# Reviewing a minibinder for a Eubacteriales carrier domain-containing protein

The target is a carrier domain-containing protein from Eubacteriales, possibly just one domain of it. The site is largely helical, with hydrophobic side chains set among many acidic ones, and the 77-residue binder addresses it with two helices.

Target sequence: MDELLTLIHQKYDNMQDFYDESGLTSAELLDILQLGADGLDEIGCFQLCHTLHISMDKFSIGIIEPEEMTKNIETVVLEDVIGELIFRLHDHPVTLGGSRIHPDVLDAFQYDLEQALIVARRRQKGNDCLD

Starting binder: KSLRQQKNLYHKFIGYLIKVISRKERELAATKDKEEYAAILARKEKWKGMHARAHKRLAEIMKEIAELEAAGLSVDN

A model of the two together, with the target as the first chain:
């Protein structure tokens, strides 16, 4: 886990900024440094990996690797776009129809987005709808 | 963390999980080695489990928020 601490020091001039952004405590960081991905629950590991822009998938097996950013725009991977949209809708103010979107409307929209993706994937497989 | 902060965190997590599961599907399509394929499949199933749990937790959080708001109580915005 020396790699993890090195990465934190590369991105933050002081540890308090890291704790503020990650939402982690120093005790939680120590647990991670000792135990790796097993030192935090799922959501804590997600918060850490998101804060540091590293792959949670690789982190769960002890590898510190940057989360891949898609720079090739010639092919649209629909799941990646929908997943990123859902993620970004909670990082920024959102307007709909020229007004700030109501939180309940945003919540419903996100649910509908994932349902649309599920339906599209089923149709792509040529699934037989028994009804 | 407040209920609204937890809600936002789980929404972000779900968006990430959708992308990770998709990545695992692409890895499976590209993998020829039987042992590596089985390992990647097991990883994908683990991520799908996390996705289901995240949705369940998000639904519980949203229900708690709705109940507090209906009762006129504060939901730490």
């Amino acid at each position: 886990m020396d790699e993890l601490l090195t990465l934190i020091h590369q991105k933050y001039d002081n540890m308090q900024d890291f704790y503020d952004e990650s939402g982690l405590t120093s005790a939680e960081l120590l647990d991670i440094l000792q135990l790796g991905a097993d030192g935090l629950d799922e959501i804590g590991c997600f918060q850490l990996c998101h804060t540091l822009h590293i792959s949670m998938d690789k982190f769960s097996i002890g590898i510190i690797e940057p989360e891949e950013m898609t720079k090739n725009i010639e092919t649209v991977v629909l799941e990646d776009v929908i997943g990123e949209l859902i993620f970004r809708l909670h990082d920024h103010p959102v307007t709909l129809g020229g007004s700030r979107i109501h939180p309940d409307v945003l919540d419903a929209f996100q649910y509908d987005l994932e349902q649309a993706l599920i339906v599209a994937r089923r149709r792509q497989k040529g699934n037989d709808c028994l009804d | 963390k407040s209920l609204r902060q937890q809600k936002n965190l789980y929404h972000k997590f779900i968006g990430y999980l959708i992308k990770v599961i998709s990545r695992k599907e692409r890895e499976l399509a590209a993998t020829k080695d039987k042992e590596e394929y089985a390992a990647i499949l097991a990883r994908k199933e683990k991520w799908k489990g996390m996705h289901a749990r995240a949705h369940k937790r998000l639904a519980e959080i949203m229900k708690e928020i709705a109940e507090l708001e209906a009762a006129g109580l504060s939901v730490d915005n």

All structures and binding outcomes here are computed predictions, not laboratory measurements. Each design edits the parent sequence, the best binder up to that point.

## Design 1

K12E reverses the charge of binder Lys12, which lies against target Phe46, Phe87 and His90 and pairs with Asp91. I14V shortens a residue that grazes target Glu114.

Carrying both edits, the binder is predicted to bind about as well as the parent sequence, which stays. Glu12 faces a like charge at target Asp91 but keeps the aromatic contacts, suggesting that packing matters more here than the salt bridge.

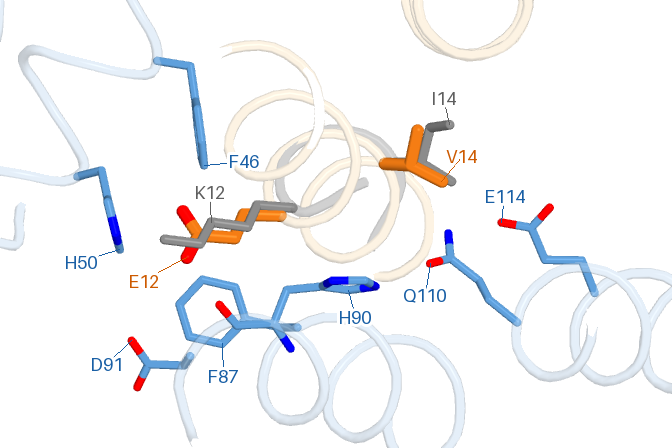
K12E and I14V near target Phe46, Asp91 and Glu114, with old side chains gray, new ones orange and target residues blue. Each close-up shows one of several predicted models, with close polar atoms joined by dashes; a bond that most other predictions lack is treated as absent in the text.

## Design 2

F13R replaces a ring resting on target Glu42, Ile43, Phe46 and Met56. H51Q and R53H change a hydrogen-bond partner of target Glu114 and a salt-bridge partner of Glu42.

These edits greatly weaken predicted affinity and are dropped. The model cannot place the binder reliably. Putting a charge on a mostly hydrophobic patch is a plausible cause, though any of the edits could contribute.

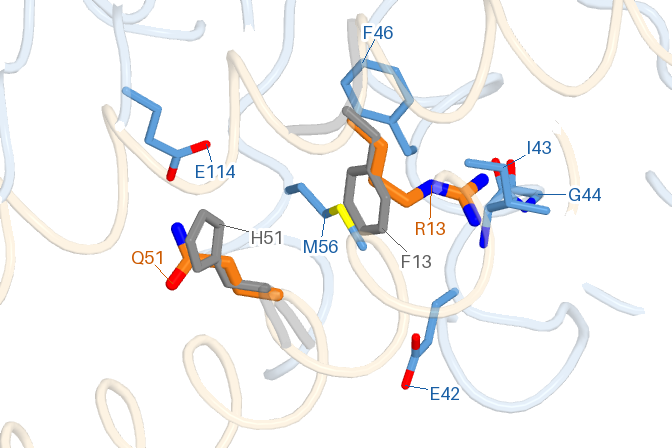
F13R and H51Q near target Phe46 and Glu114, overlaid on the parent's pose.

## Design 3

L9M alters a leucine touching target Ile43, Phe46 and Gln47. Y16F removes the hydroxyl from a tyrosine that contacts target Phe46 and Met56 and hydrogen-bonds to the Met56 backbone.

In the prediction, the pair hurts binding and is discarded. The pose is uncertain, but phenylalanine cannot make that hydrogen bond, and flexible methionine may fit less snugly than leucine.

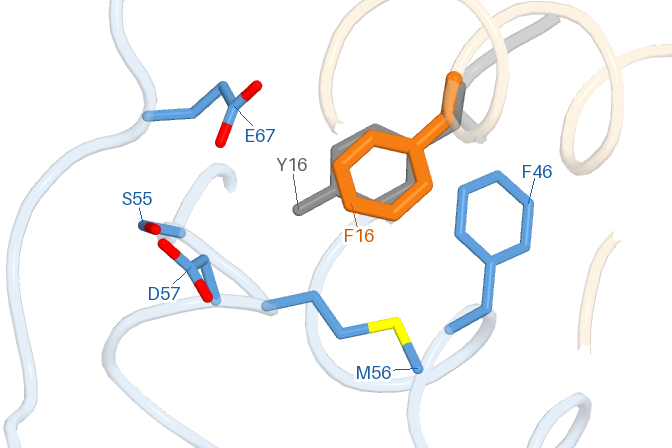
Y16F beside target Phe46 and Met56.

## Design 4

S22N enlarges a serine touching target Glu79. R43K changes an arginine bonded to target Asp57 and Ser60, and W47Q replaces a tryptophan that covers Met56 and Asp57 and hydrogen-bonds to the latter.

Predicted affinity decreases, so the parent sequence stands. No dependable pose emerges; losing the broad ring and arginine's multiple hydrogen-bond donors may loosen the second helix.

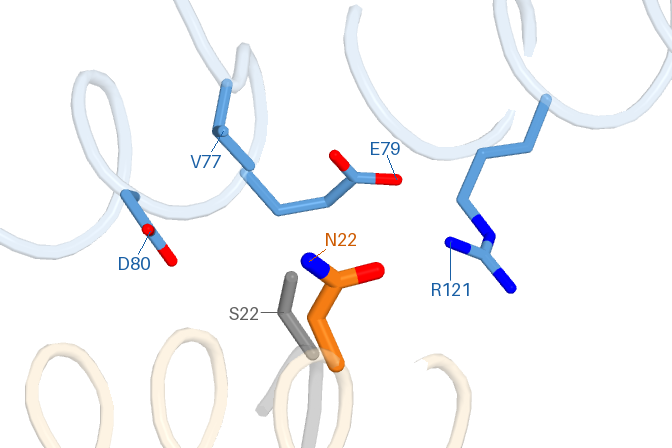
S22N near target Glu79 and Arg121.

## Design 5

F13Q puts an amide against the target's Ile43 and Phe46 patch. I18Y enlarges a residue touching target Glu79, Gly83 and Glu114, while K19A truncates a lysine lying along Asp80 and Gly83 and paired with Glu84.

Relative to the parent sequence, this is a poorer predicted binder, and it is set aside. With the placement unresolved, lost hydrophobic contact, crowding and the missing charge are all candidate causes.

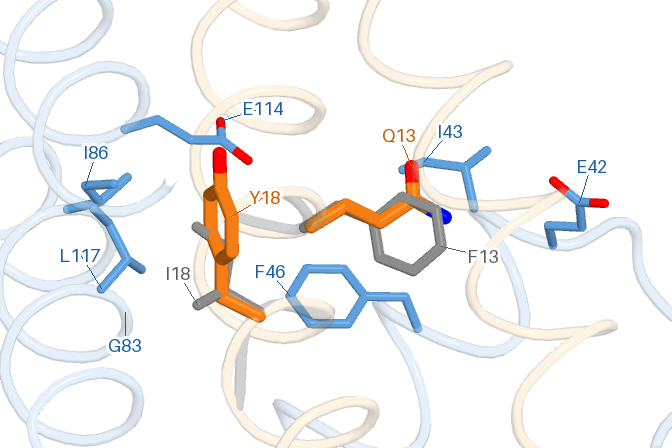
F13Q and I18Y near target Phe46 and Gly83, overlaid on the parent's pose.

## Design 6

K19R keeps a positive charge beside target Asp80 and Glu84. R26E reverses a charge paired with target Asp80, and M62K replaces a methionine resting on Asp107.

The takeaway is that predicted binding improves, making this the parent sequence. Arg19 keeps the packing but lacks the salt bridge, Glu26 sits near like-charged target Asp80, and Lys62 only brushes Asp107. These contacts do not explain the gain.

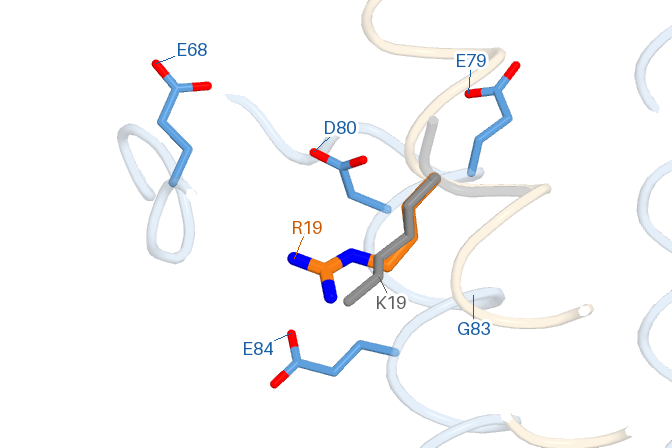
K19R beside target Asp80, Gly83 and Glu84.

## Design 7

N8Q lengthens a hydrogen-bond partner of target His90. I18R puts a charge where isoleucine touches target Glu79, Gly83 and Glu114, and H51Y replaces a histidine bonded to Glu114.

With these edits, the binder is expected to perform much like the parent sequence, which is retained. Gln8 reaches the target's His90 backbone, Arg18 shifts to Leu117, and Tyr51 has no lasting contact. Binder His55 also releases target Glu114, so bonds to that glutamate look dispensable.

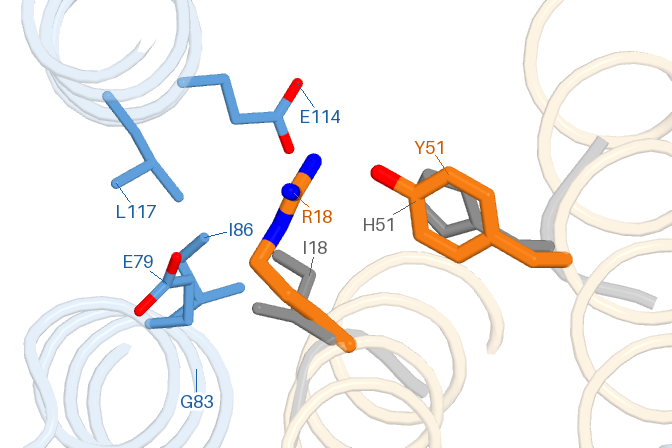
I18R and H51Y near target Glu114 and Leu117.

## Design 8

L9D and Y10H change residues lying on target Ile43. Y16F again removes the hydroxyl bonded to the target's Met56 backbone, and K24Q neutralizes a partner of Asp57.

Together they weaken modelled affinity and are not kept. Asp9 trades its packing for a hydrogen bond to target Gln47, while His10 still touches Ile43. Phe16 packs without its hydrogen bond, and Gln24 disengages. The losses at binder positions 9 and 16 echo design 3, although neither is isolated.

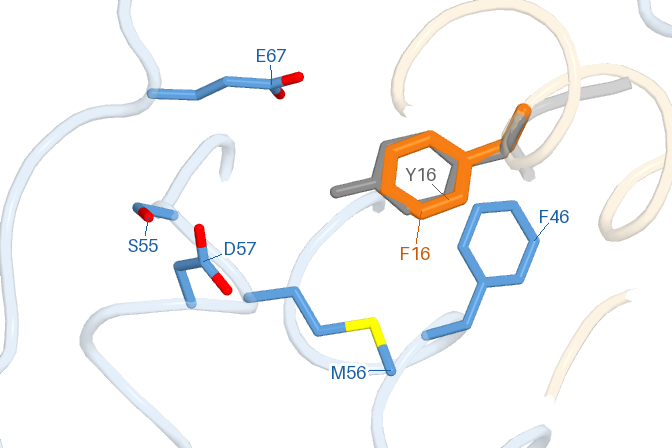
Y16F against target Phe46 and Met56.

## Design 9

H11Q changes a histidine contacting target His90 and Gln110, and H55Q one bonded to Glu114. K12M removes the charge paired with target Asp91.

Computed binding is neither helped nor hurt, and the parent sequence remains. Gln11 hydrogen-bonds to target His90 and Asp107, and Gln55 keeps the Glu114 bond. Met12 retains the packing and adds target His50. As in design 1, the salt bridge appears optional.

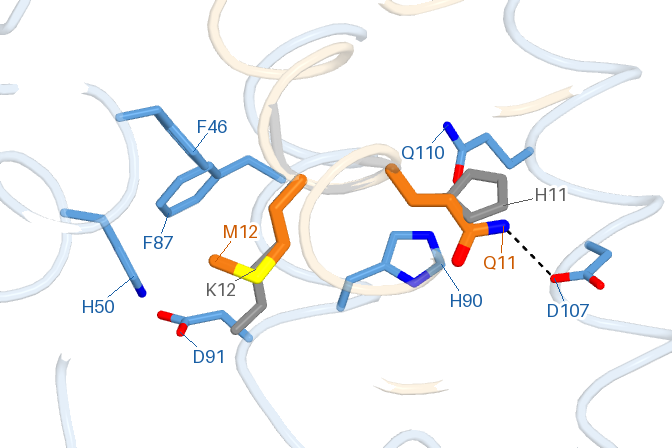
K12M and H11Q around target Phe87, His90 and Asp107.

## Design 10

F13L shrinks the side chain on target Glu42, Ile43, Phe46 and Met56. K24L replaces the lysine paired with target Asp57.

Predicted affinity increases over the parent sequence, and both edits carry forward. Leu13 contacts only target Phe46, and Leu24 skims Asp57. Binder Tyr10 gains a hydrogen bond to target Glu42, and Tyr16 one to Glu67. A smaller hydrophobic residue may let the helix settle better, but the credit could belong to either edit.

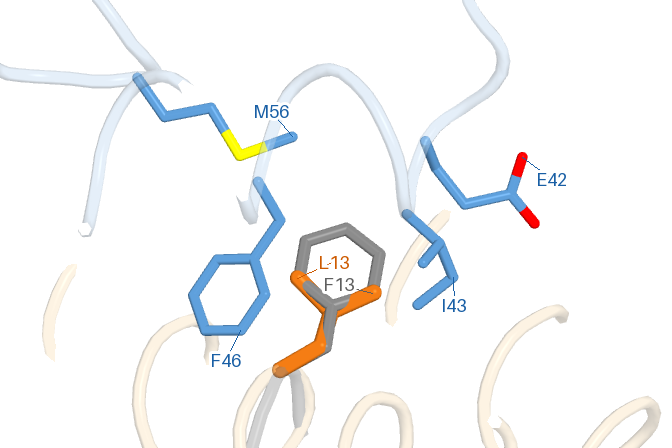
F13L beside target Ile43, Phe46 and Met56.

## Design 11

L9S and L13Q make polar the leucines touching target Ile43 and Phe46, respectively. K12R enlarges the charged group beside target Phe87 and Asp91.

This makes a far poorer predicted binder than the parent sequence and is rejected. No trustworthy pose results. Stripping both leucines from the hydrophobic patch is a likely reason, though Arg12 may contribute.

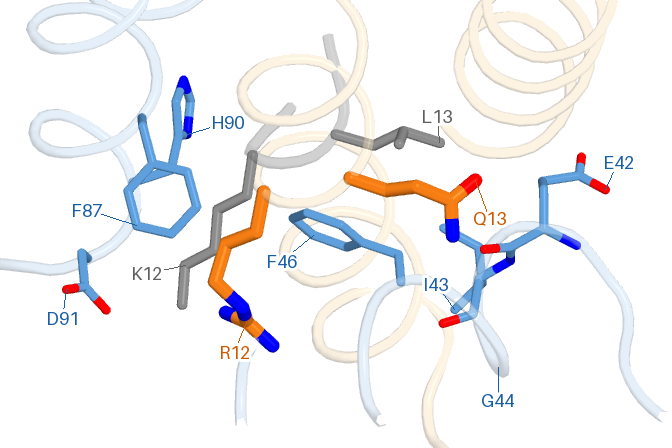
K12R and L13Q near target Phe46 and Asp91, overlaid on the parent's pose.

## Design 12

Y10F removes a hydroxyl bonded to target Glu42. L24K restores lysine where leucine skims target Asp57.

Here predicted binding deteriorates sharply, and neither edit is kept. Phe10 still touches target Ile43 but loses the hydrogen bond, and binder Tyr16 loses its packing on target Glu67. Lys24 regains the Asp57 salt bridge, which evidently does not rescue the design. Either edit could be responsible.

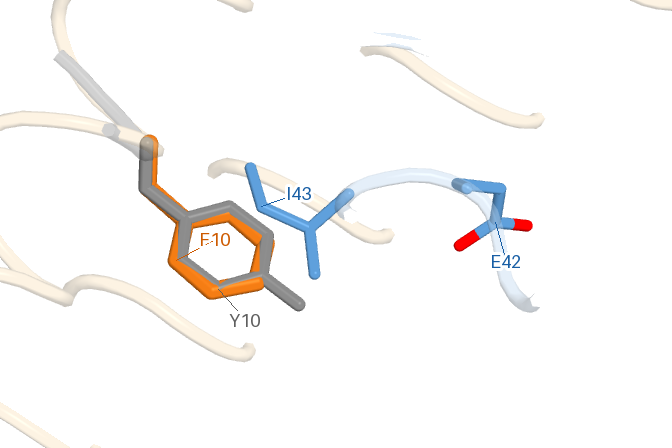
Y10F beside target Glu42 and Ile43.

## Design 13

L9K charges the residue on target Ile43 and Gln47. E25D shortens a glutamate paired with target Arg121 and close to Glu79.

Carrying these edits, the binder is predicted to be weaker, so the parent sequence holds. Lys9 keeps both contacts, but Asp25 hardly reaches target Arg121, and binder Tyr10 loses its bond to target Glu42. The lost salt bridge or a charge beside target Ile43 may be the cost.

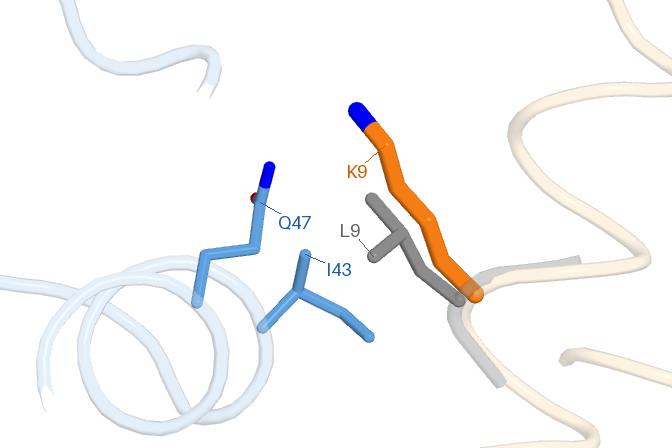
L9K against target Ile43 and Gln47.

## Design 14

S22L enlarges the serine by target Glu79. W47F trims a ring that covers target Met56, Asp57 and Ser60 and hydrogen-bonds to Asp57. R57K changes a binder residue with no lasting target contact.

The set improves predicted affinity and becomes the parent sequence. Leu22 reaches target Leu117 and Arg121, Phe47 keeps the packing, and Lys57 stays uninvolved. Added hydrophobic contact may explain the gain, which comes even though the hydrogen bonds from binder positions 10 and 47 disappear.

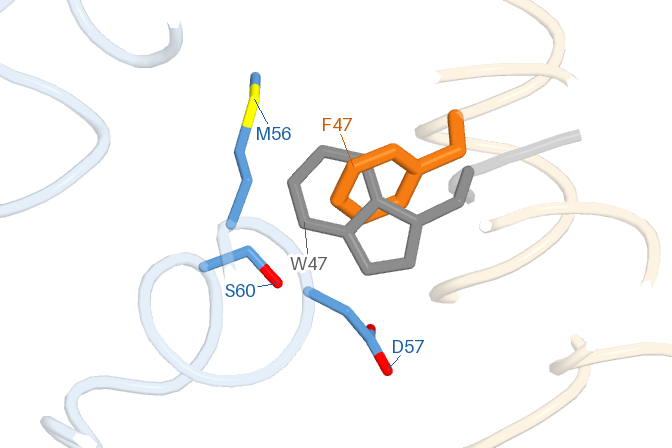
W47F over target Met56, Asp57 and Ser60.

## Design 15

I18L reshapes a residue on target Glu114, and R23K changes a partner of Glu67 and Asp80. E35D and K44H alter binder positions without persistent target contacts.

In the model, the combination helps binding and is adopted. Leu18 adds target Ile118, Lys23 pairs with Asp80 alone, and Asp35 and His44 remain uninvolved. Binder Leu22 also gains target Glu79. Fuller packing is a plausible reason, though no edit is isolated.

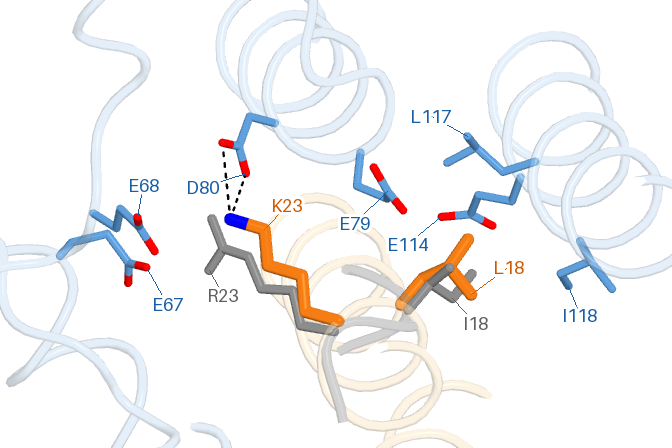
I18L and R23K near target Asp80, Glu114 and Ile118.

## Design 16

K46E reverses a charge grazing target Asp38 and Ser60. F47V shrinks the ring on target Met56, Asp57 and Ser60, and K62Q neutralizes a lysine now paired with Asp107.

Predicted affinity falls steeply, leaving the parent sequence in place. The pose is unreliable. Valine probably covers too little surface, and the other edits make the binder more negative against an acidic site.

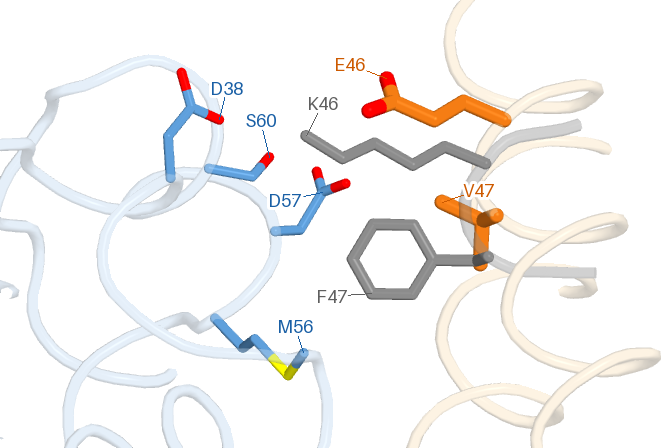
F47V and K46E near target Asp38, Met56 and Ser60.

## Design 17

K7I and R53H replace salt-bridge partners of target Asp107 and Glu42. L24K returns lysine beside target Asp57, and K46H changes the lysine grazing Asp38 and Ser60.

Relative to the parent sequence, this is a much poorer predicted binder and is dropped. It has no convincing placement. Lost salt bridges may matter, and L24K again accompanies a steep decline.

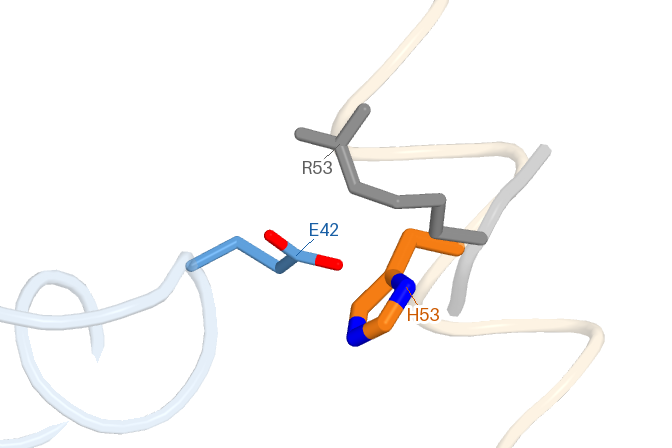
R53H near target Glu42, overlaid on the parent's pose.

## What the predictions favor

Design 15 is the best overall, with a confidently modelled interface and far better predicted binding than the start.

Final binder: KSLRQQKNLYHKLIGYLLRVILKLEEELAATKDKDEYAAILARHEKFKGMHARAHKKLAEIKKEIAELEAAGLSVDN

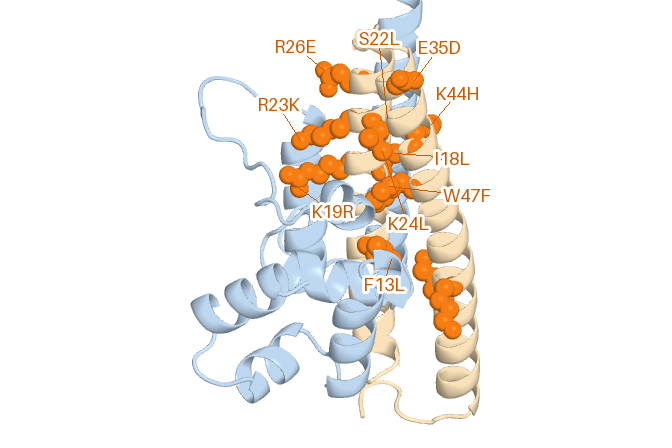
The final complex, target pale blue and binder pale orange, with changed side chains as orange spheres.

Because edits came in groups, these preferences are inferences. The predictions favor hydrophobic cover of target Ile43 and Phe46 by binder Leu9 and Leu13, with Tyr16 hydrogen-bonding to the target's Met56 backbone and Glu67. They also favor an aromatic residue at binder position 47 over target Met56, and leucines at 18 and 22 against target Ile118 and Leu117. Binder position 12 accepts several long side chains against target Phe87 and His90, while position 11 suits a hydrogen-bonding histidine or glutamine near target Gln110.

Around this core, binder Lys7 and Lys62 pair with target Asp107, Arg19 and Lys23 with Asp80, Arg43 with Asp57, and Arg53 with Glu42. Yet extra positive charge is not automatically useful: the predictions lean toward leucine over lysine at binder position 24. They argue against polar residues at binder positions 9 and 13, removing either hydroxyl from Tyr10 or Tyr16, and losing the ring at 47.